Researcher: The target is the bacterial ATP-dependent Clp protease adapter protein ClpS: MTQTRQTRVPFTAGISAGPQTTYRPLETEEASEQAVSDEPPMYRVLLLNDDFTPMDFVVQILMQLFGMTFDQANAVMLEVHHYGRGVCGEFTREIAETRVSQVNQIAREHEYPLMCVMERAD

The starting antibody Fv, numbered sequentially along each chain, is: VH: EVQLVQSGAEVKKPGSSVKVSCKASGGSFSASFFSWVRQAPGQGLEWMGVILPIAGNTDYAQKFQGRVTITADESTSTAYMELSSLRSEDTAVYYCARLLIYGLSLVLLYWGQGTLVTVSS VL: NFMLTQPHSVSESPGKTVTISCTRSSGSIRDSYVQWYQQRPGSAPTTVIYRNDERRSGVPDRFSGSIDSSSNSASLTISGLKTEDEADYYCQSYDNRKNYHVFGGGTKLTVL

Folding the sequences together gives this model.
Amino acid sequence: MTQTRQTRVPFTAGISAGPQTTYRPLETEEASEQAVSDEPPMYRVLLLNDDFTPMDFVVQILMQLFGMTFDQANAVMLEVHHYGRGVCGEFTREIAETRVSQVNQIAREHEYPLMCVMERAD
Amino acid sequence: EVQLVQSGAEVKKPGSSVKVSCKASGGSFSASFFSWVRQAPGQGLEWMGVILPIAGNTDYAQKFQGRVTITADESTSTAYMELSSLRSEDTAVYYCARLLIYGLSLVLLYWGQGTLVTVSS
Amino acid sequence: NFMLTQPHSVSESPGKTVTISCTRSSGSIRDSYVQWYQQRPGSAPTTVIYRNDERRSGVPDRFSGSIDSSSNSASLTISGLKTEDEADYYCQSYDNRKNYHVFGGGTKLTVL
């Protein structure tokens, strides 16, 4: 299940079909000119390779927490194994922090050293 | 030590709902999976669904989709199963189980004591 | 969407060896681990074997598990059979593609 990006909508009252329209709310008003700068920064969530965490555990984590199919999860697991790190997805900061914490807590419950980290995606 | 303690037996009328609780101790409640499994009198074990409390995601057996809701409360380390629109064939012992990841499997390692739910007119 | 088929009952004398089979209907028995549960009358199930052949702590080593690709089945073997082994036994596997558990129908073991 991927995170959906939310966009704040200006508050025009009395919505009508077709677009009309345009105004100035209090301000910081917005239109759909949501310039690039209106989007929240995105973060890449990564798994780091280690010598002790089983490959199949990584696949299960990716399926359970990141909503991947088996084939998608297996491909990411191979990236982790072959390149030292693999991308789980991109999310807003709060969601990325939550996913990192979730992965690391599950790994520790299973006594594996698997590390999940995040970095800004720009 | 891991323990799962379930709520007590219930007697329900057809058409009503039941909510069974499962309080966990030992290990990390949030970072473990919890399943519900039922057993009708004289019958085998039947899987109903699973939750991962830390993420809140659930999966349900197709037979129960739409009638079962599995939830978890991290602050009390308690999982819940609610079954609605009860019929007499829902009379069963309902078990919770705590699961861990082993390879590509979720393995039921610890079982609660069971909760008898009787649905009678 | 696979089923696990077990014999309805098996019986054997104390001291002997019994094997309970668990046959998978589609896909390979090797696609996921097989677990075995013991349920004595009036009690909750307990896990005796997981990951095909690993015993839970406290389970006697006369309990063993195995799988066989040629018959697409798993087996629970109990040697040195004791009257206390009389119980219902369930195999179980996990369908990781559909994220759900499959139980066998159960086998009643009688020790005569």
């Amino acid at each position: 299940m991927t995170q959906t990006r939310q966009t704040r909508v200006p508050f025009t009252a009395g919505i009508s079909a077709g677009p009309q329209t345009t105004y100035r709310p209090l301000e910081t008003e917005e239109a759909s000119e949501q310039a690039v700068s209106d989007e929240p920064p995105m973060y890449r969530v990564l798994l780091l390779n280690d010598d002790f965490t089983p490959m199949d555990f990584v696949v299960q984590i990716l399926m359970q927490l990141f909503g991947m199919t088996f084939d998608q999860a297996n491909a990411v697991m191979l990236e982790v194994h072959h390149y030292g790190r693999g991308v789980c997805g991109e999310f807003t900061r709060e969601i990325a922090e939550t996913r990192v914490s979730q992965v690391n807590q599950i790994a520790r419950e299973h006594e594996y050293p698997l590390m999940c980290v995040m970095e800004r995606a720009d | 030590e891991v323990q799962l303690v379930q709520s007590g037996a219930e007697v329900k009328k057809p058409g009503s709902s039941v909510k069974v609780s499962c309080k966990a101790s030992g290990g990390s409640f949030s970072a473990s999976f919890f399943s519900w499994v039922r057993q009708a009198p004289g019958q085998g074990l039947e899987w109903m669904g699973v939750i991962l409390p830390i993420a809140g995601n659930t999966d349900y057996a197709q037979k129960f989709q739409g009638r079962v809701t599995i939830t978890a409360d991290e602050s009390t380390s308690t999982a819940y199963m609610e079954l609605s629109s009860l019929r007499s064939e829902d009379t069963a012992v309902y078990y919770c189980a705590r699961l861990l990841i082993y390879g590509l499997s979720l393995v039921l390692l610890y079982w609660g004591q069971g909760t008898l739910v009787t649905v009678s007119s | 969407n696979f089923m696990l088929t077990q014999p309805h009952s098996v019986s054997e004398s104390p001291g002997k060896t019994v094997t309970i089979s668990c046959t998978r209907s589609s896909g390979s028995i090797r696609d996921s681990y097989v677990q075995w549960y013991q349920q004595r009358p009036g009690s909750a199930p307990t896990t005796v074997i997981y990951r095909n052949d690993e015993r839970r702590s406290g389970v006697p080593d006369r309990f063993s598990g195995s799988i066989d690709s040629s018959s697409n089945s798993a087996s629970l073997t109990i040697s040195g059979l004791k009257t206390e082994d009389e119980a219902d036994y369930y195999c179980q596997s996990y369908d990781n593609r559909k994220n759900y558990h499959v139980f066998g129908g159960g086998t009643k073991l009688t020790v005569l």

Modeller: All structures and binding effects here are computed, and none has been checked by experiment.

Researcher: In the heavy chain's CDR-H3, H:Leu106 only grazes the target's Gln60 and Gln64. What is the effect of H:Leu106 to Tyr?

Modeller: Very unfavourable: predicted binding suffers badly. The mutant has no reliable pose, so I can only suggest that the larger, stiffer ring lacks room here.

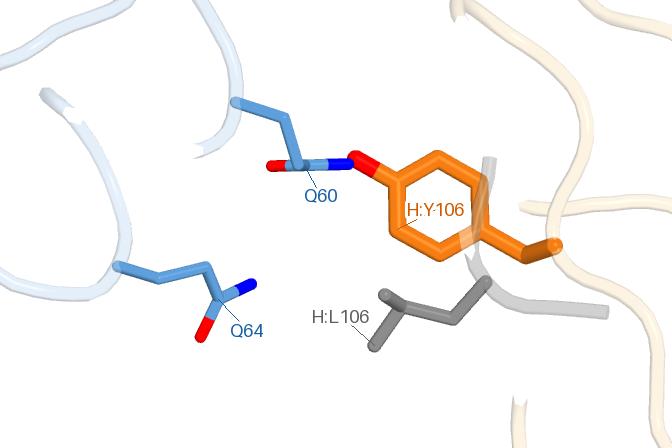
H:Leu106 to Tyr is laid onto the earlier pose near target Gln60 and Gln64, with the old side chain gray, the new one orange and target residues blue. Only one of the repeated predictions is pictured each time, with dashes for its possible hydrogen bonds; some don't hold up in repeat predictions, and the text doesn't count them.

Researcher: H:Gly27 in CDR-H1 just reaches the target's Glu109. Does H:Gly27 to Tyr weaken or strengthen the grip?

Modeller: It greatly weakens the predicted grip, and no dependable binding arrangement emerges. Glycine may allow a backbone shape or a close approach that tyrosine cannot.

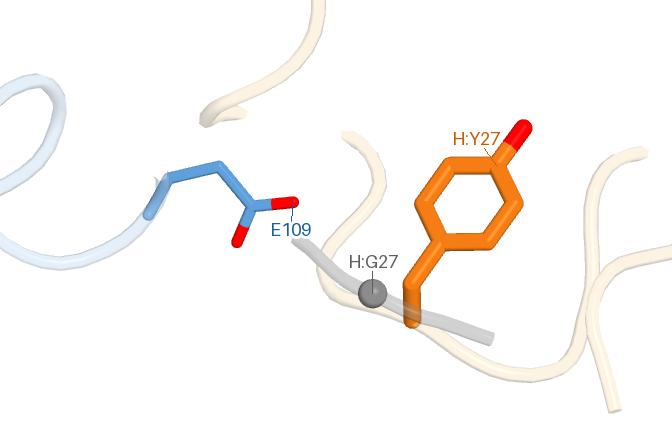
H:Gly27 to Tyr is laid onto the earlier pose beside target Glu109.

Researcher: H:Asn57 in CDR-H2 hydrogen-bonds to the backbone of the target's Gln64. Would H:Asn57 to Gly hurt binding?

Modeller: Yes, it's predicted to hurt. Glycine makes no lasting target contact, and the binder shifts. The lost bond could matter, but so could the extra flexibility that glycine gives a loop.

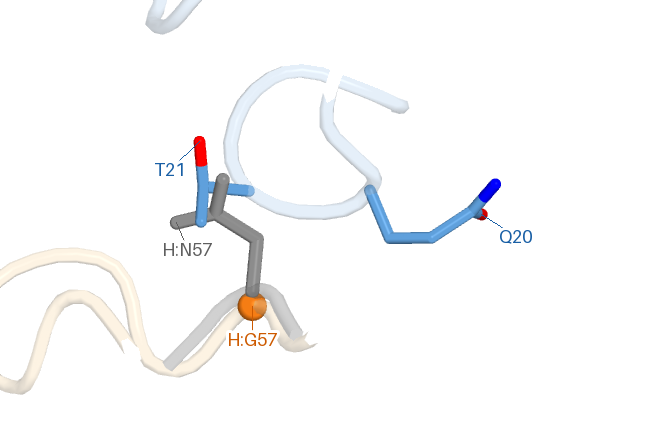
H:Asn57 to Gly is shown with target Gln20 and Thr21, the old binder laid onto the new pose.

Researcher: In the same loop, H:Ala55 brushes the target's Leu65 and Gln102. How would you characterise H:Ala55 to Leu?

Modeller: Modelled binding suffers severely, and the binder can no longer be placed with confidence. Leucine may be too bulky beside H:Ile54, which lies against a target helix.

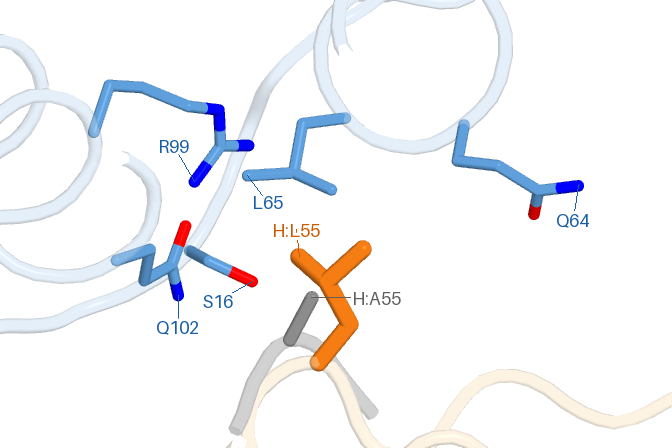
H:Ala55 to Leu is shown with target residues including Gln64, Leu65 and Gln102.

Researcher: H:Ser28 in CDR-H1 uses its backbone to hydrogen-bond to the target's Glu109. Does H:Ser28 to Asn loosen or tighten the hold?

Modeller: It tightens the predicted hold, and this mutant becomes the running best. Asparagine keeps the backbone bond and adds a hydrogen bond to the target's Gln105. Its longer side chain probably lets one residue secure neighbouring turns of the helix. The pose also moves, with H:Asn57 gaining a hydrogen bond to the target's Gln64 and the light chain's L:Tyr94 losing one.

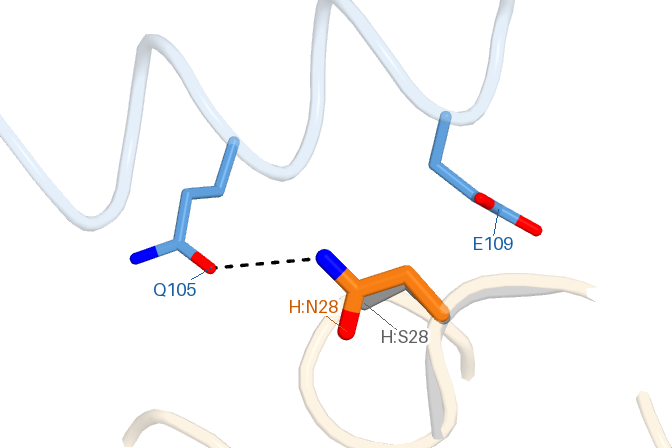
H:Ser28 to Asn is shown with target Gln105 and Glu109, the old binder laid onto the new pose.

Researcher: In that design, H:Leu104 in CDR-H3 rests against the target's Asp56, Val59 and Phe70, and its backbone hydrogen-bonds to Gln60. Would H:Leu104 to His do harm?

Modeller: Yes, a great deal in the predictions. Histidine touches and hydrogen-bonds to Asp56, but loses the other three contacts as the binder shifts. One polar bond apparently cannot replace the hydrophobic fit against Val59 and Phe70.

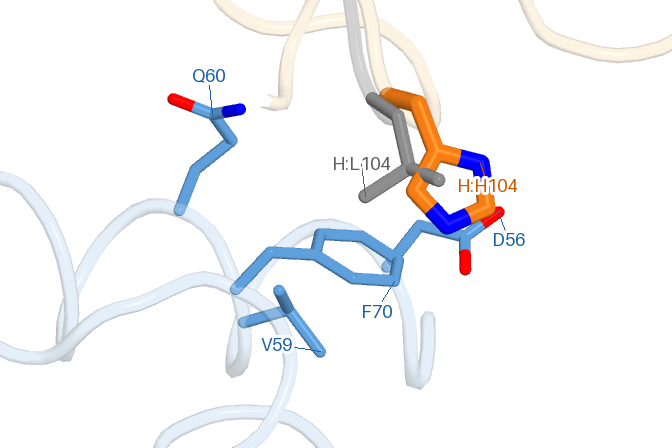
H:Leu104 to His is shown with target Asp56, Val59, Gln60 and Phe70.

Researcher: Starting from the same leucine and its contacts, what does H:Leu104 to Val do?

Modeller: Predicted binding falls steeply. The pose moves and valine retains only the target's Asp56, although H:Leu52 picks up contact with the target's Leu65. Valine is hydrophobic but shorter, which suggests that this position needs reach as well as a nonpolar surface.

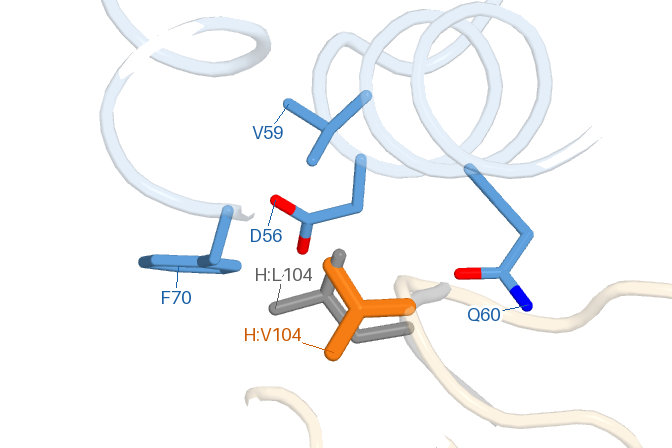
H:Leu104 to Val is shown with target Asp56, Val59, Gln60 and Phe70.

Researcher: H:Leu100 in CDR-H3 lies against the target's His110. Does H:Leu100 to Arg weaken or strengthen the grip?

Modeller: It strengthens the modelled grip and joins H:Asn28 in the running best. Arginine keeps the His110 contact and hydrogen-bonds to the backbone of the target's Glu109. That probably suits the end of this helix, where backbone carbonyls are free to meet a positively charged donor. As the pose adjusts, L:Tyr94 regains its bond to the target's Gln64, while L:Arg97 loses a salt bridge to the target's Asp71.

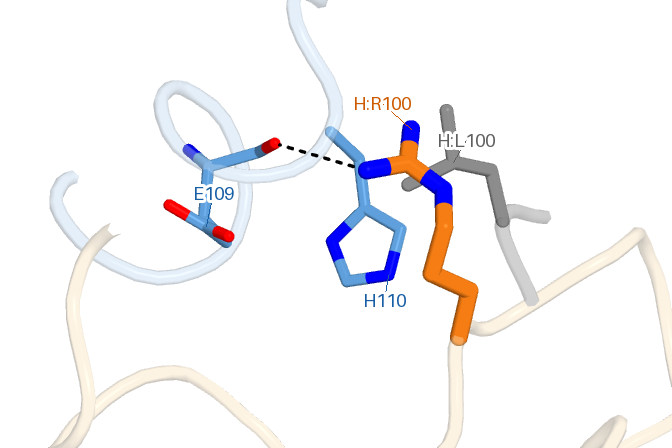
H:Leu100 to Arg is shown with target Glu109 and His110.

Researcher: Next door, H:Ile101 nestles against the target's Phe57, Gln60 and His110, with a backbone hydrogen bond to His110. Would H:Ile101 to Asn hurt?

Modeller: Yes, it's predicted to hurt badly, leaving no trustworthy pose. Asparagine is not much smaller, so the likely problem is a polar amide where hydrocarbon had covered aromatic rings.

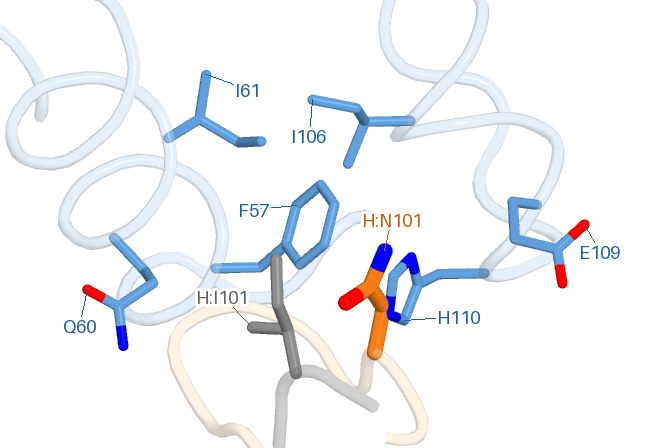
H:Ile101 to Asn is laid onto the earlier pose among target residues including Phe57, Gln60 and His110.

Researcher: H:Phe33 in CDR-H1 presses on the target's Gln64. Describe the effect of H:Phe33 to Val.

Modeller: Strongly unfavourable for computed binding. Valine has no consistent target contact, the binder moves, and L:Arg97 comes away from the target's Phe70. A short side chain probably cannot span the gap that the ring fills.

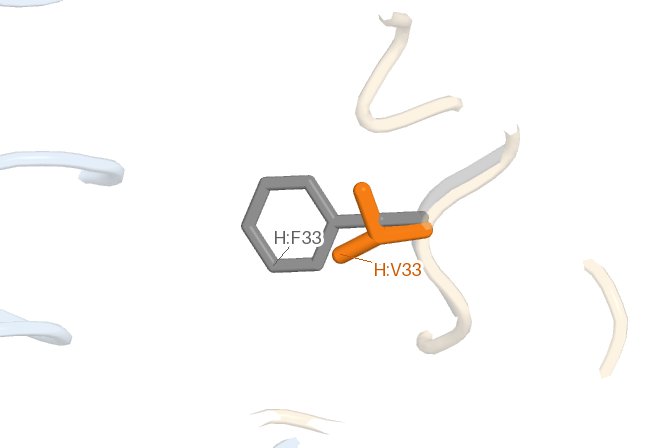
H:Phe33 to Val is shown with the old binder laid onto the new pose and no target residue near enough to draw.

Researcher: L:Arg56 in CDR-L2 has no regular contact with the target. Which way does L:Arg56 to Phe move the grip, if at all?

Modeller: It strengthens the predicted grip, so the running best now carries it with H:Asn28 and H:Arg100. Phenylalanine makes no regular target contact either, though H:Leu106 now settles against the target's Gln60. The effect may be indirect, and the contacts don't establish its cause.

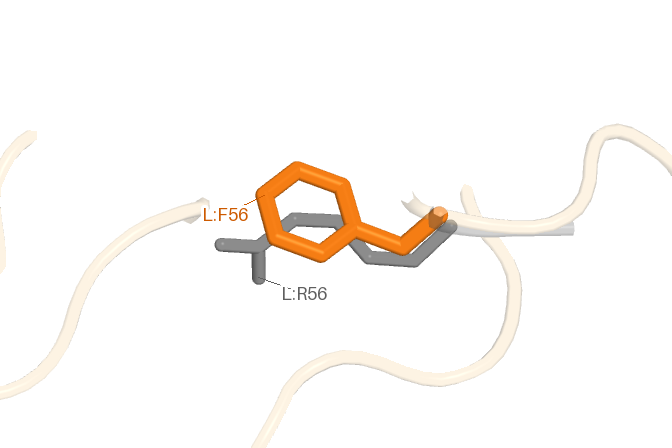
L:Arg56 to Phe is shown with no target residue near enough to draw.

Researcher: H:Phe33 still rests on the target's Gln64. Would H:Phe33 to Gln impair binding?

Modeller: Yes, it's expected to. Glutamine only skims Gln64, and L:Asn99 loses its hydrogen bond to that residue. Taken with valine, this suggests that the broad, flat ring provides support that neither replacement matches.

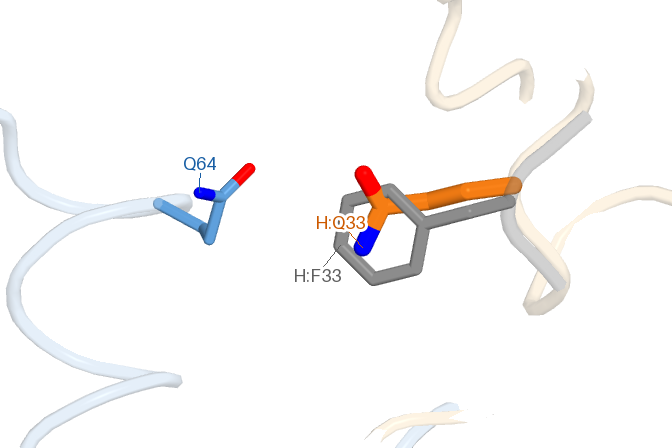
H:Phe33 to Gln is shown with target Gln64.

Researcher: H:Ser105 in CDR-H3 makes only glancing contact with the target's Gln60. What is the effect of H:Ser105 to Gln?

Modeller: Predicted binding suffers heavily. Glutamine engages Gln60 no better, the pose shifts, and H:Leu106 loses its packing against that residue. A small side chain may be needed for this loop to seat properly.

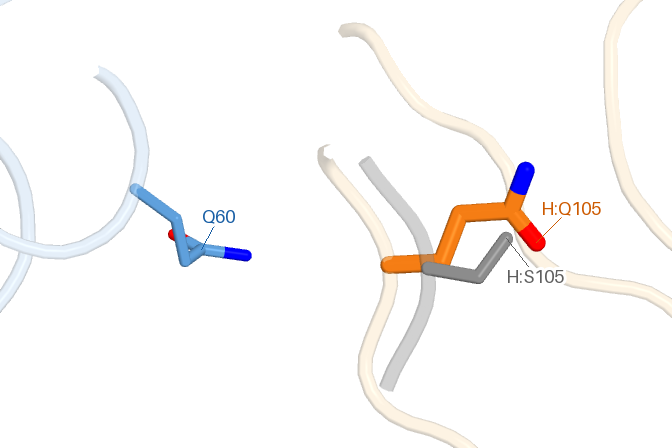
H:Ser105 to Gln is shown with target Gln60, the old binder laid onto the new pose.

Researcher: Back at H:Ile101, against the target's Phe57, Gln60 and His110, does H:Ile101 to Ser loosen or tighten the hold?

Modeller: It loosens the modelled hold sharply. Serine keeps the Phe57 contact and the backbone bond to His110, but no longer packs against Gln60 or His110. Gln60 also loses its bond with the H:Leu104 backbone and its contact with H:Leu106, while H:Arg100 switches from the target's backbone at Glu109 to that at His110. Isoleucine's nonpolar bulk seems to position much of the loop.

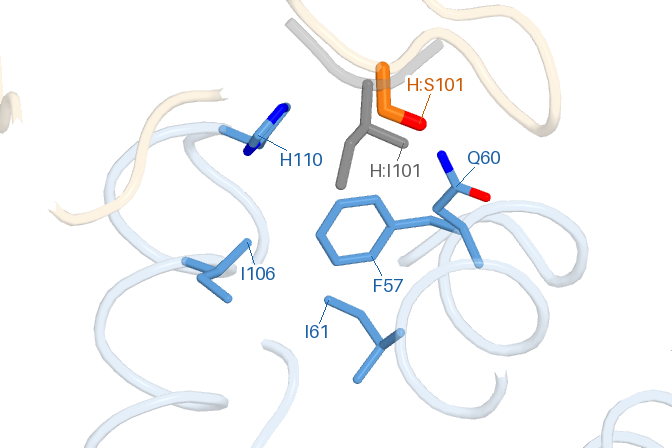
H:Ile101 to Ser is shown with target residues including Phe57, Gln60 and His110.

Researcher: H:Arg98 in CDR-H3 forms a salt bridge with the target's Glu109. How would you characterise H:Arg98 to Trp?

Modeller: Highly unfavourable: computed binding drops far, and no convincing pose remains. Tryptophan has no charge to pair with glutamate, and its bulk may also disturb the base of the loop.

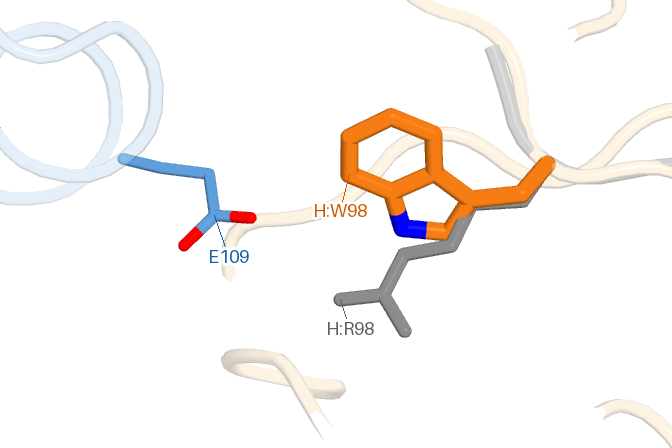
H:Arg98 to Trp is laid onto the earlier pose beside target Glu109.

Researcher: H:Asn57 hydrogen-bonds to the target's Gln64. Does H:Asn57 to Ser weaken or strengthen the grip?

Modeller: Neither, the predicted grip is essentially unchanged, and the running best keeps asparagine. Serine has no persistent target contact, so the bond looks dispensable here. Glycine's cost may therefore reflect loop flexibility, although that edit is in an earlier design.

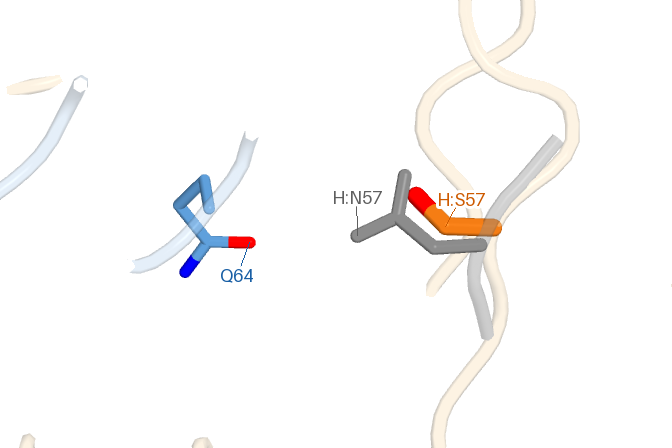
H:Asn57 to Ser is shown with target Gln64.

Researcher: With H:Ile101 lying against the target's Phe57, Gln60 and His110, would H:Ile101 to Tyr hurt?

Modeller: Yes, it's predicted to hurt severely, and the binder's placement becomes uncertain. Tyrosine is probably too large. Alongside asparagine and serine, it points to a site that selects for both shape and hydrophobicity.

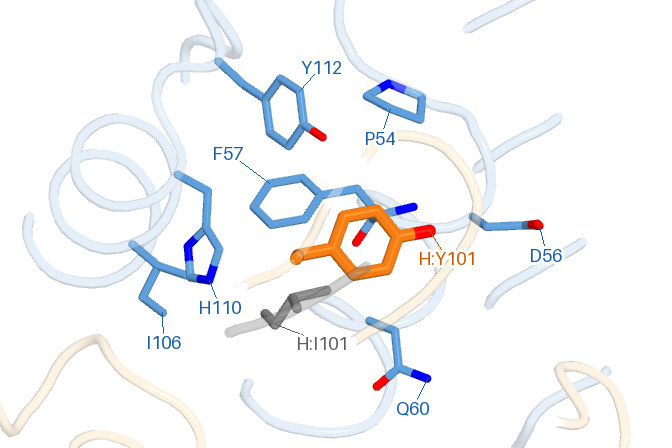
H:Ile101 to Tyr is shown with target residues including Phe57, Gln60, His110 and Tyr112.

Researcher: Which design is best overall?

Modeller: The one combining H:Ser28 to Asn, H:Leu100 to Arg and L:Arg56 to Phe. It is predicted to bind far better than the start, with a confidently modelled interface: VH: EVQLVQSGAEVKKPGSSVKVSCKASGGNFSASFFSWVRQAPGQGLEWMGVILPIAGNTDYAQKFQGRVTITADESTSTAYMELSSLRSEDTAVYYCARLRIYGLSLVLLYWGQGTLVTVSS VL: NFMLTQPHSVSESPGKTVTISCTRSSGSIRDSYVQWYQQRPGSAPTTVIYRNDERFSGVPDRFSGSIDSSSNSASLTISGLKTEDEADYYCQSYDNRKNYHVFGGGTKLTVL

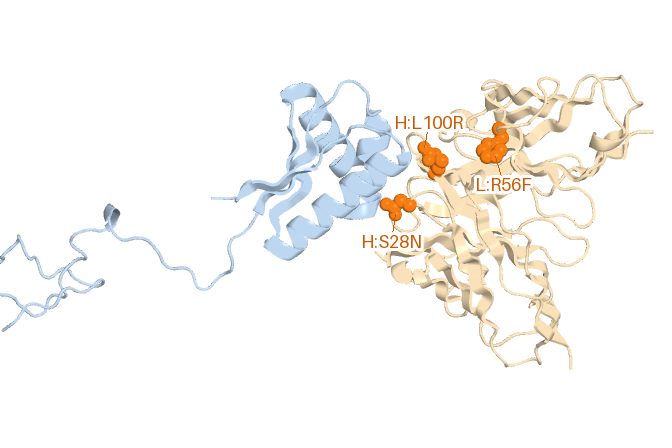
The whole final complex shows the target in pale blue, the binder in pale orange and the side chains that differ from the start as orange spheres.

Researcher: What does this target want from a binder?

Modeller: The predictions favour closely fitted aliphatic side chains in CDR-H3: H:Ile101 against the target's Phe57, Gln60 and His110, and H:Leu104 against its Asp56, Val59 and Phe70. They also favour an aromatic ring, H:Phe33, on the target's Gln64.

Along the target helix from Gln102 to His110, they favour hydrogen-bond donors and positive charge: H:Asn28 for Gln105, H:Arg98 for the Glu109 side chain and H:Arg100 for its backbone. H:Ala31, H:Leu52 and H:Ile54 cover that helix too, though no mutant tests them. L:Phe56 is preferred for unclear reasons, and H:Asn57 can give way to serine.

The predictions argue against larger side chains at H:Gly27, H:Ala55, H:Ser105 and H:Leu106, glycine in place of H:Asn57, tryptophan in place of H:Arg98, and removing the H:Phe33 ring. At H:Ile101 and H:Leu104, they disfavour every smaller, larger or more polar replacement considered, even one that adds a hydrogen bond.